# Editing a minibinder against dihydrofolate reductase

The target is dihydrofolate reductase from a Gammaproteobacteria bacterium: MLPRNGTPLRGAIVAMTHDRVIGLDNGIPWHYPEDLRRFKQRTINSTVVMGRVTWESIGKRPLVNRRNIVISRHPLQNVEWYPDPDSALAQCESEDTWIIGGAQIYQATMDWITLLDITLVPDRIESDQAVCFPQIDENLWQLQSKTVLENSQLENRIYRK

The starting design is a 63-residue minibinder: MKLVKKPAVKVKDENGEDVYWDFESGEKLKLPKDAKIRYPDIPGYPKKNPKAQMVIVTYEEEE

The predicted pose of the binder on its target:
């Protein structure tokens, strides 16, 4: 769900377990092709903002048909990058934008984000290497929709501030 | 011949063999046998026994 005309989207999109695990440091603990297809459908023709680790996990190749912005303390080759979240977000004031991870970037941008697009996966991950999405304060975030993705165990939830 | 380099997700099928999914499209990849598979350049990568593994696939395809 995108904001109405004249107000650009400030979204975060994530797949996570019911207890908010989004990864194991540098691995993917699950594989749901329908989530990948939905991710593309939701983010195409917008701006995506990611941390350096996420950028490296996709092979330092921009996601096509999207403006790619990477947050990195050090210069990067062949990609639009900024040294900190505030600098990156300043470039996104007039366009639909999705924060796409990782955990440190989600945490640093939560105050800026006004829409959460969350896909809940049924997996359970028990590891001291687990990396989590920030706590979602239900006093701030209003659940807008719940949708079960077709032919899958996946539930998508949209939250707005 | 044109060189293709893209992110993919490596998983095991029911026979224990590696199958690769295009990260962007979510479609199964049909890779040539000489495709090169590399891990992302991230410290500590890969982890032991992941259900799914980000990889970078490189191969040549006809123009």
């Amino acid at each position: 769900m995108l904001p109405r005309n004249g107000t650009p989207l400030r979204g975060a999109i994530v797949a996570m377990t019911h207890d908010r695990v989004i990864g194991l440091d540098n691995g993917i603990p699950w594989h749901y092709p329908e989530d990948l297809r939905r991710f593309k459908q939701r983010t195409i023709n917008s701006t995506v903002v990611m941390g350096r680790v996420t950028w490296e996990s996709i092979g330092k190749r921009p996601l096509v048909n999207r403006r790619n912005i990477v947050i990195s303390r050090h210069p990067l080759q062949n990609v639009e990058w900024y040294p900190d979240p505030d600098s990156a977000l300043a470039q996104c004031e007039s366009e639909d934008t999705w924060i796409i991870g990782g955990a440190q970037i989600y945490q640093a941008t939560m105050d800026w984000i006004t829409l959460l697009d969350i896909t809940l996966v049924p997996d359970r991950i028990e590891s001291d290497q687990a990396v989590c999405f920030p706590q979602i304060d239900e006093n701030l975030w209003q659940l807008q929709s719940k949708t079960v993705l077709e032919n899958s165990q996946l539930e998508n939830r949209i939250y707005r501030k | 011949m044109k060189l293709v380099k893209k992110p993919a997700v490596k998983v095991k099928d029911e026979n224990g063999e590696d199958v690769y999914w295009d990260f962007e499209s979510g479609e199964k990849l049909k890779l040539p046998k000489d495709a090169k598979i590399r891990y992302p350049d991230i410290p500590g990568y890969p982890k032991k026994n992941p259900k799914a593994q980000m990889v970078i696939v490189t191969y040549e395809e006809e123009e």

The target's site includes a loop from Leu24 to His31, helical residues such as Leu36, Arg37, Lys40, Ser57 and Ile58, and a further loop carrying Arg61, Leu63 and Arg66. Every structure, gain, loss and tie described here comes from computation, not measurement.

Each mutant is compared with the parent sequence, meaning the best design so far. All edits are to the binder.

## 1. What does changing alanine 52 to lysine do?

It brings a large predicted loss. In the parent, this loop alanine rests against the target's Ile28, and their backbones share a hydrogen bond. The mutant cannot be placed reliably, perhaps because a long, charged side chain does not fit so close an approach.

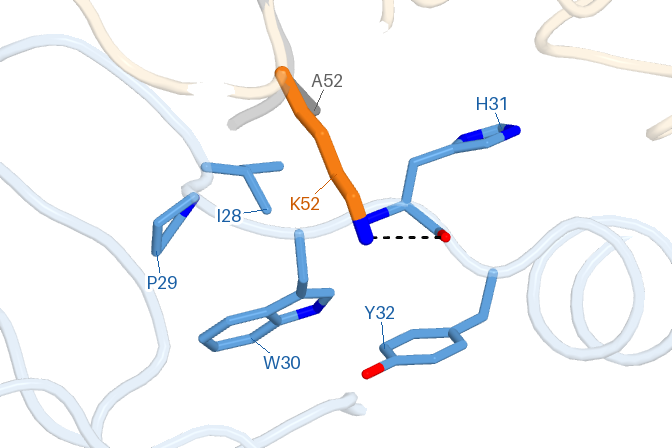
Alanine 52 to lysine near target Ile28 through Tyr32, with the old side chain gray, the new one orange and target residues blue. Each close-up shows one of several predicted models, with close polar atoms joined by dashes; some don't hold up in repeat predictions, and the text doesn't count them.

## 2. How does phenylalanine 23 to isoleucine fare?

The mutant is a far poorer predicted binder. The phenylalanine reaches from a loop into a hydrophobic patch formed by the target's Leu36, Ile58 and Leu63. Isoleucine yields no dependable model, suggesting that the patch needs the ring's reach and breadth as well as its hydrophobicity.

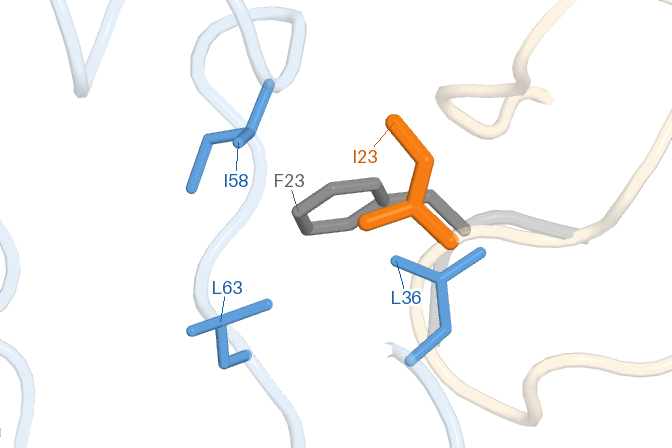
Phenylalanine 23 to isoleucine, with target Leu36, Ile58 and Leu63.

## 3. What if valine 11 to phenylalanine is paired with proline 40 to asparagine?

The pair comes out far behind in the prediction. Val11, on the binder's first strand, lies against the target's His31, while the loop residue Pro40 meets the target's Ser57. The mutant's position is uncertain, and either added bulk or a loosened loop could be responsible.

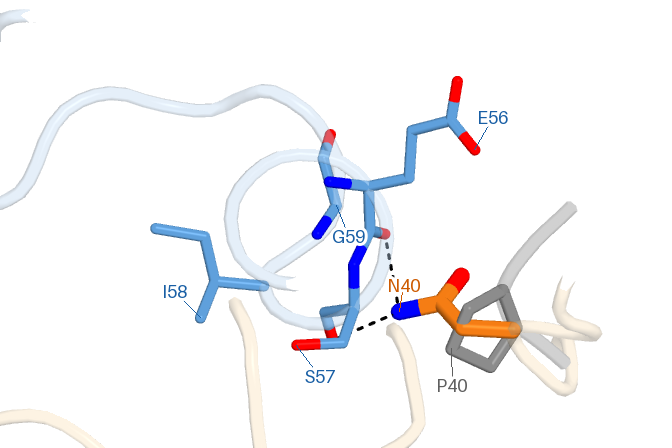
Proline 40 to asparagine, with target Glu56, Ser57, Ile58 and Gly59.

## 4. What follows from tyrosine 45 to tryptophan?

The modelled interaction gets weaker. The loop tyrosine leans on the target's Asn26 and hydrogen-bonds to its backbone. Tryptophan, which lacks the hydroxyl, only grazes the target's Gly27 and Ser57. The salt bridge from binder Lys47 to target Asp25 also disappears, so the larger ring may unsettle its neighbors.

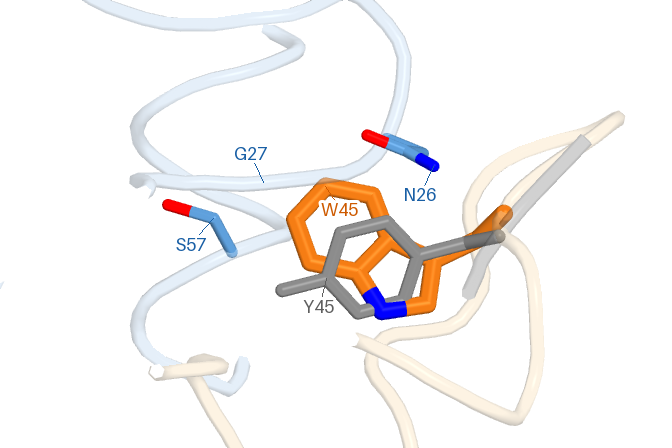
Tyrosine 45 to tryptophan, with target Asn26, Gly27 and Ser57.

## 5. Does aspartate 22 to glutamate make a difference?

It is computed to be strongly unfavorable. Asp22, on the second strand, only brushes the target's Leu36, yet one extra methylene leaves the complex without a trustworthy model. The contacts do not explain this.

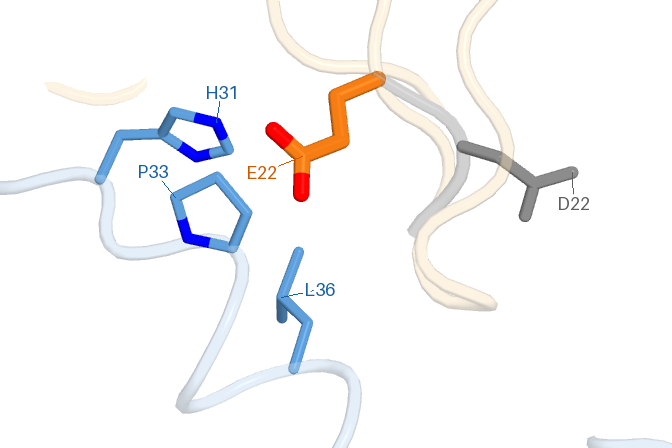
Aspartate 22 to glutamate, laid onto the earlier design's pose, with target His31, Pro33 and Leu36.

## 6. Where does valine 9 to tyrosine lead?

It leads to a large predicted loss. This first-strand valine contacts the target's His31, and tyrosine extends to Ile28 and Leu36 as well. However, the binder's Ala52 and Met54 stop packing against Ile28, so the ring may win its contacts by displacing others.

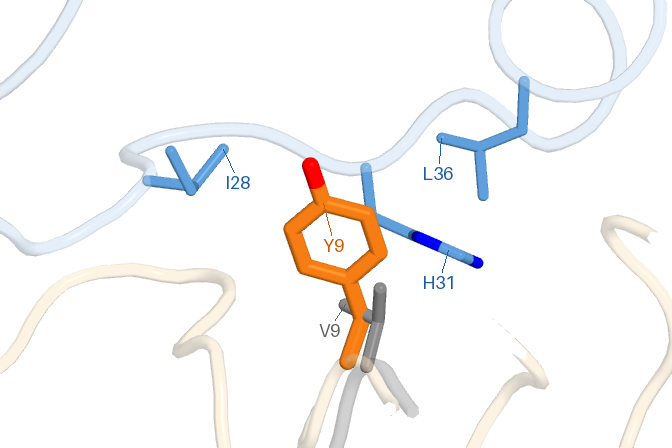
Valine 9 to tyrosine, with target Ile28, His31 and Leu36.

## 7. What about proline 40 to glutamine?

The modelled interaction gets much weaker. Proline sits against the target's Ser57, whereas the glutamine mutant has no reliable placement. Both mutants that replace this proline with a flexible amide behave this way, suggesting that its rigid ring helps shape the loop.

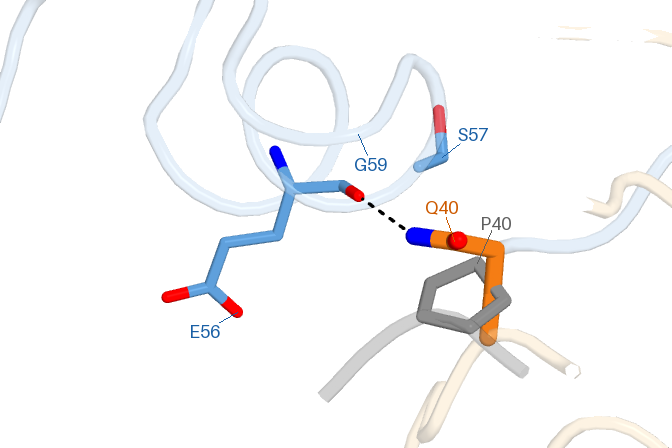
Proline 40 to glutamine, with target Glu56, Ser57 and Gly59.

## 8. How does lysine 47 to serine compare?

The mutant is a better predicted binder and becomes the parent sequence. The loop lysine lies along the target's Asp25 and Asn26, forming a salt bridge with Asp25. Serine instead hydrogen-bonds to that aspartate's backbone, and a short side chain may cost less to hold still than a flexible lysine.

A close approach of like charges, binder Asp41 and target Glu56, also eases. It eases in mutants 4 and 6 too, so that relief cannot ensure a gain.

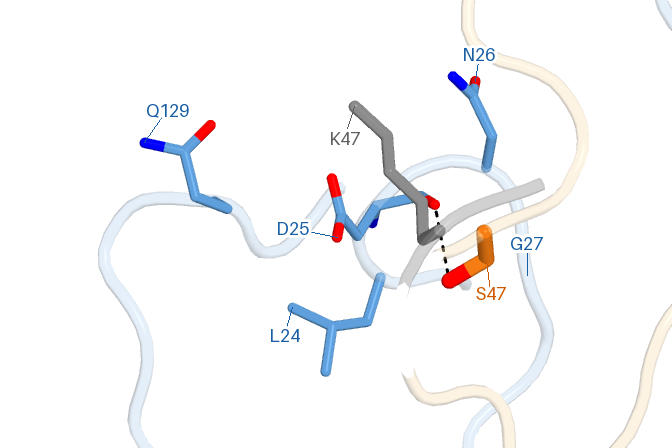
Lysine 47 to serine, with target Leu24, Asp25, Asn26 and Gly27.

## 9. What happens with glutamate 27 to glycine plus aspartate 41 to threonine?

Together they are computed to be unfavorable. Both are loop positions at the fringe of the interface. Glycine gives up a faint contact with the target's Arg37, while threonine skims the target's Glu56 much as aspartate does. Binder Pro43 even gains a backbone hydrogen bond to target Asn26, so the contacts offer no clear cause.

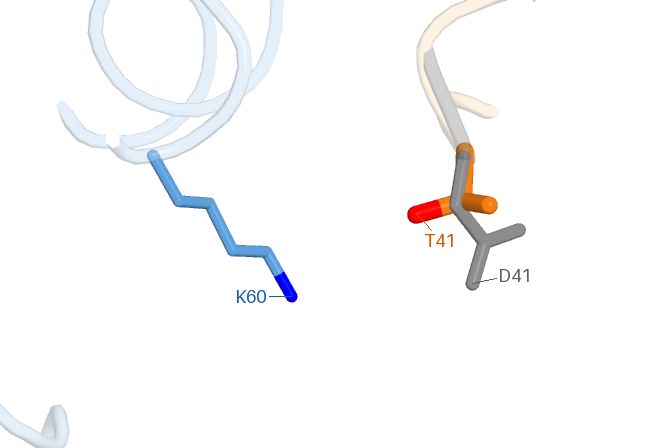
Aspartate 41 to threonine, with target Lys60.

## 10. And glutamate 27 to glutamine with lysine 51 to leucine?

This mutant comes out behind in the prediction. Glutamine keeps the light touch on the target's Arg37. The loop residue Lys51 contacts the target's Pro29 and Trp30, but leucine retains only Pro29. New hydrogen bonds from binder Pro43 and Tyr45 to target Asn26 do not compensate. Both mutants at position 27 remove a negative charge near Arg37, which may matter, but neither isolates that change.

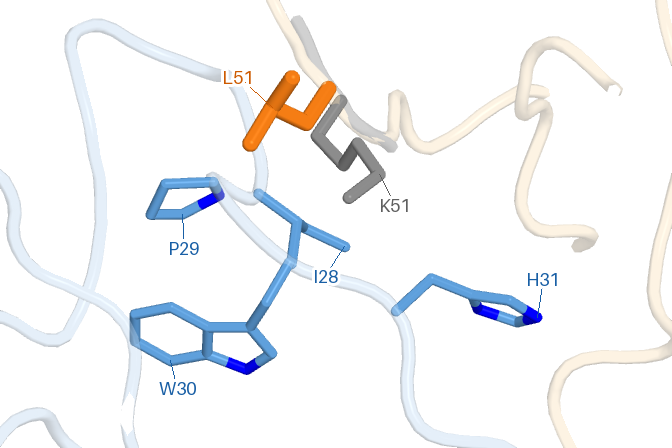
Lysine 51 to leucine, with target Ile28, Pro29, Trp30 and His31.

## 11. What is the effect of lysine 5 to glutamate?

The prediction is essentially unchanged, and the parent stays. This first-strand lysine lies against the target's Arg61 and meets it through a backbone hydrogen bond. Glutamate keeps the packing but exchanges that bond for a salt bridge, apparently an even trade.

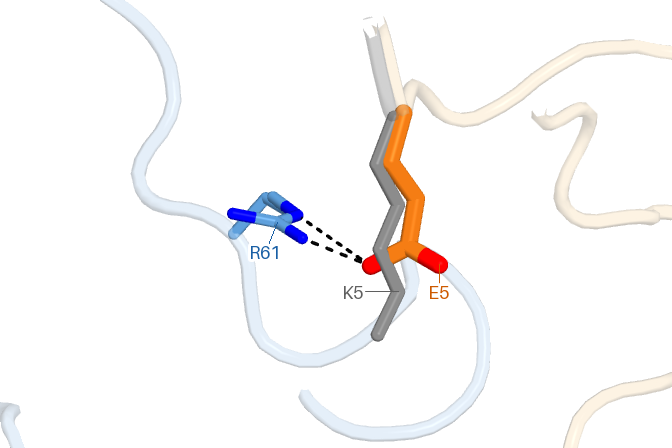
Lysine 5 to glutamate, with target Arg61.

## 12. How does tryptophan 21 to aspartate turn out?

The result is a predicted loss. From the second strand, tryptophan covers the target's His31 and Pro33 and hydrogen-bonds to His31. Aspartate preserves the His31 interactions but misses Pro33, and binder Gly26 loses its backbone hydrogen bond to target Arg37. The ring's broad surface seems to matter more than its hydrogen bond.

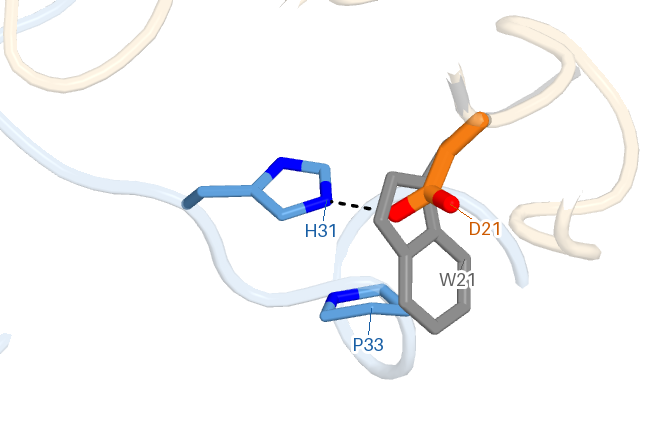
Tryptophan 21 to aspartate, with target His31 and Pro33.

## 13. What comes of isoleucine 42 to phenylalanine?

The mutant falls far behind in the prediction. The loop isoleucine nestles against Val53, Glu56 and Ser57 on a target helix. Phenylalanine keeps Val53 but trades the other two for Asn26, while binder Gly44 loses its backbone hydrogen bond to Asn26. The ring is probably the wrong shape for this space.

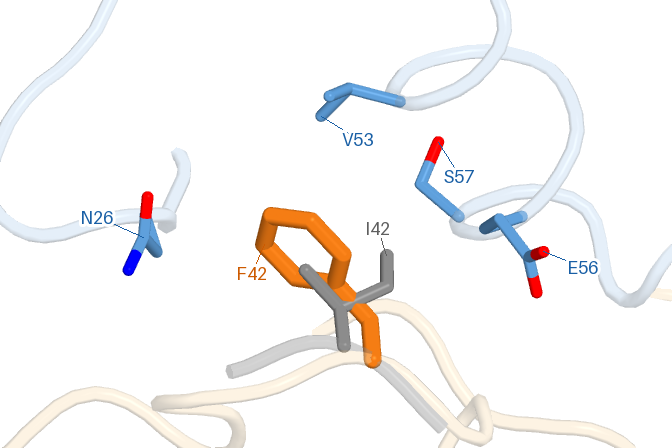
Isoleucine 42 to phenylalanine, with target Asn26, Val53, Glu56 and Ser57.

## 14. Does serine 25 to glutamine shift the outcome?

The modelled interaction stays about as strong, so the parent is kept. The loop serine scarcely reaches the target's Arg37, while glutamine contacts and hydrogen-bonds to the target's Lys40. Ordering two flexible side chains may cost about as much as their bond returns.

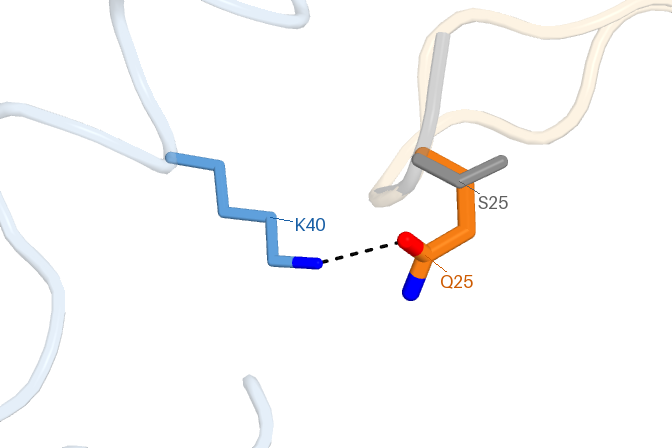
Serine 25 to glutamine, with target Lys40.

## 15. How do proline 7 to serine and valine 9 to leucine do together?

They make a poorer predicted binder. On the first strand, serine replaces proline's packing against the target's Ile58 with a hydrogen bond to that residue's backbone. Leucine leaves the target's His31 for Leu36, and binder Ile42 loses contact with target Val53. Either edit could account for the decline.

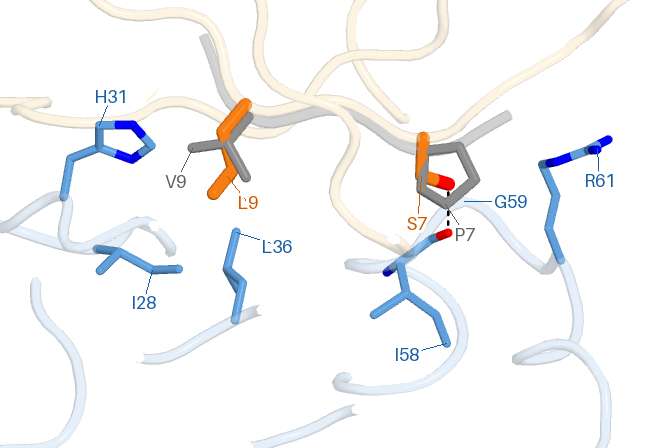
Proline 7 to serine and valine 9 to leucine, with target Ile28, His31, Leu36, Ile58 and Arg61.

## 16. What about glutamate 24 to aspartate with proline 50 to leucine?

These loop edits give a predicted gain, and both enter the parent sequence. Glu24 contacts the target's Leu63 and Val64, hydrogen-bonds to the Val64 backbone and pairs with Arg66. Aspartate leaves Leu63 and Val64 but forms salt bridges with both Lys40 and Arg66. Pro50 just brushes the target's Gly27 and Ile28, whereas leucine settles against Leu24, Gly27 and Pro29.

The binder's Ser47 and Asn49 now hydrogen-bond to target Asp25, though the bond from Ser47 to its backbone is lost, as are those from binder Trp21 and Gly44. Better charge pairing and added hydrophobic contact are both plausible causes, and neither edit is tested alone.

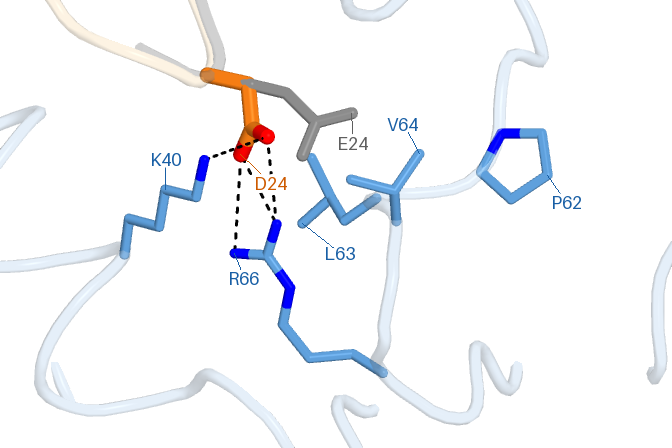
Glutamate 24 to aspartate, with target Lys40, Leu63, Val64 and Arg66.

## 17. What results from lysine 5 to asparagine and valine 9 to isoleucine?

The modelled interaction gets weaker. Asparagine loses the backbone hydrogen bond and most of the contact with the target's Arg61. Isoleucine keeps the target's His31 and adds Leu36, and binder Trp21 regains its bond to His31. The weakened Arg61 contact may be responsible, although every mutant that enlarges Val9 also does worse.

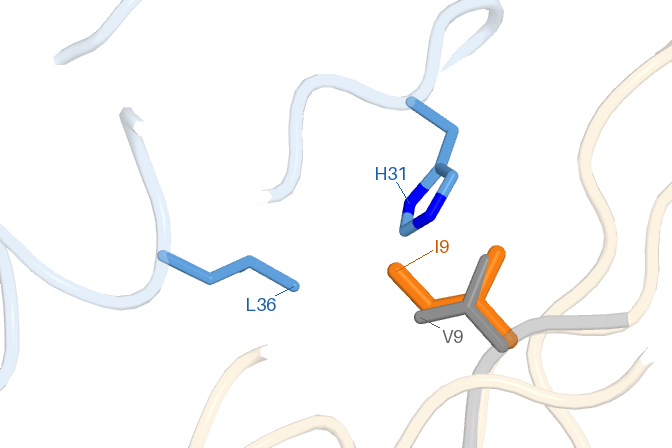
Valine 9 to isoleucine, with target His31 and Leu36.

## What this target wants from a binder

The best design is mutant 16: MKLVKKPAVKVKDENGEDVYWDFDSGEKLKLPKDAKIRYPDIPGYPSKNLKAQMVIVTYEEEE

It carries lysine 47 to serine, glutamate 24 to aspartate and proline 50 to leucine. It is a far better predicted binder than the start, with a confidently modelled interface.

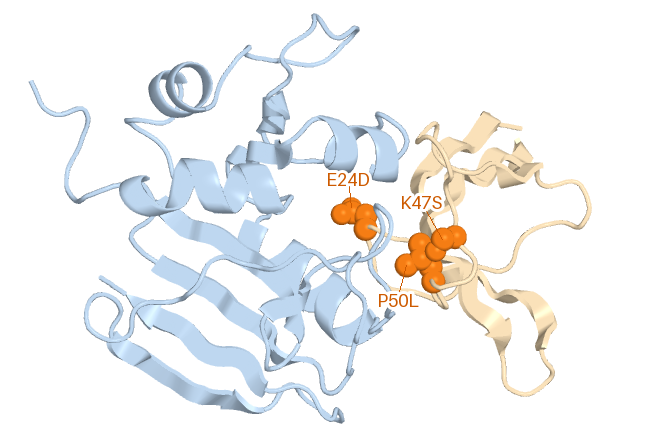
The final complex, with the target pale blue, the binder pale orange and side chains that differ from the start as orange spheres.

The predictions favor large rings at two binder positions: Phe23 in the target's Leu36, Ile58 and Leu63 patch, and Trp21 over His31 and Pro33. They favor compact residues at Val9 and Ala52, rigid Pro40 and branched Ile42 beside the target's Ser57, and Tyr45 over tryptophan at Asn26. A short hydrogen-bonding side chain at 47 suits the target's Asp25. As a pair, Asp24 between the target's Lys40 and Arg66 and Leu50 against its Leu24 and Pro29 are also favored.

Binder positions 5 and 25 tolerate glutamate and glutamine, respectively, without benefit. The predictions argue against adding bulk at 9, 42, 45 or 52, removing the rings at 21, 23 or 40, and lengthening Asp22, however minor its contact looks.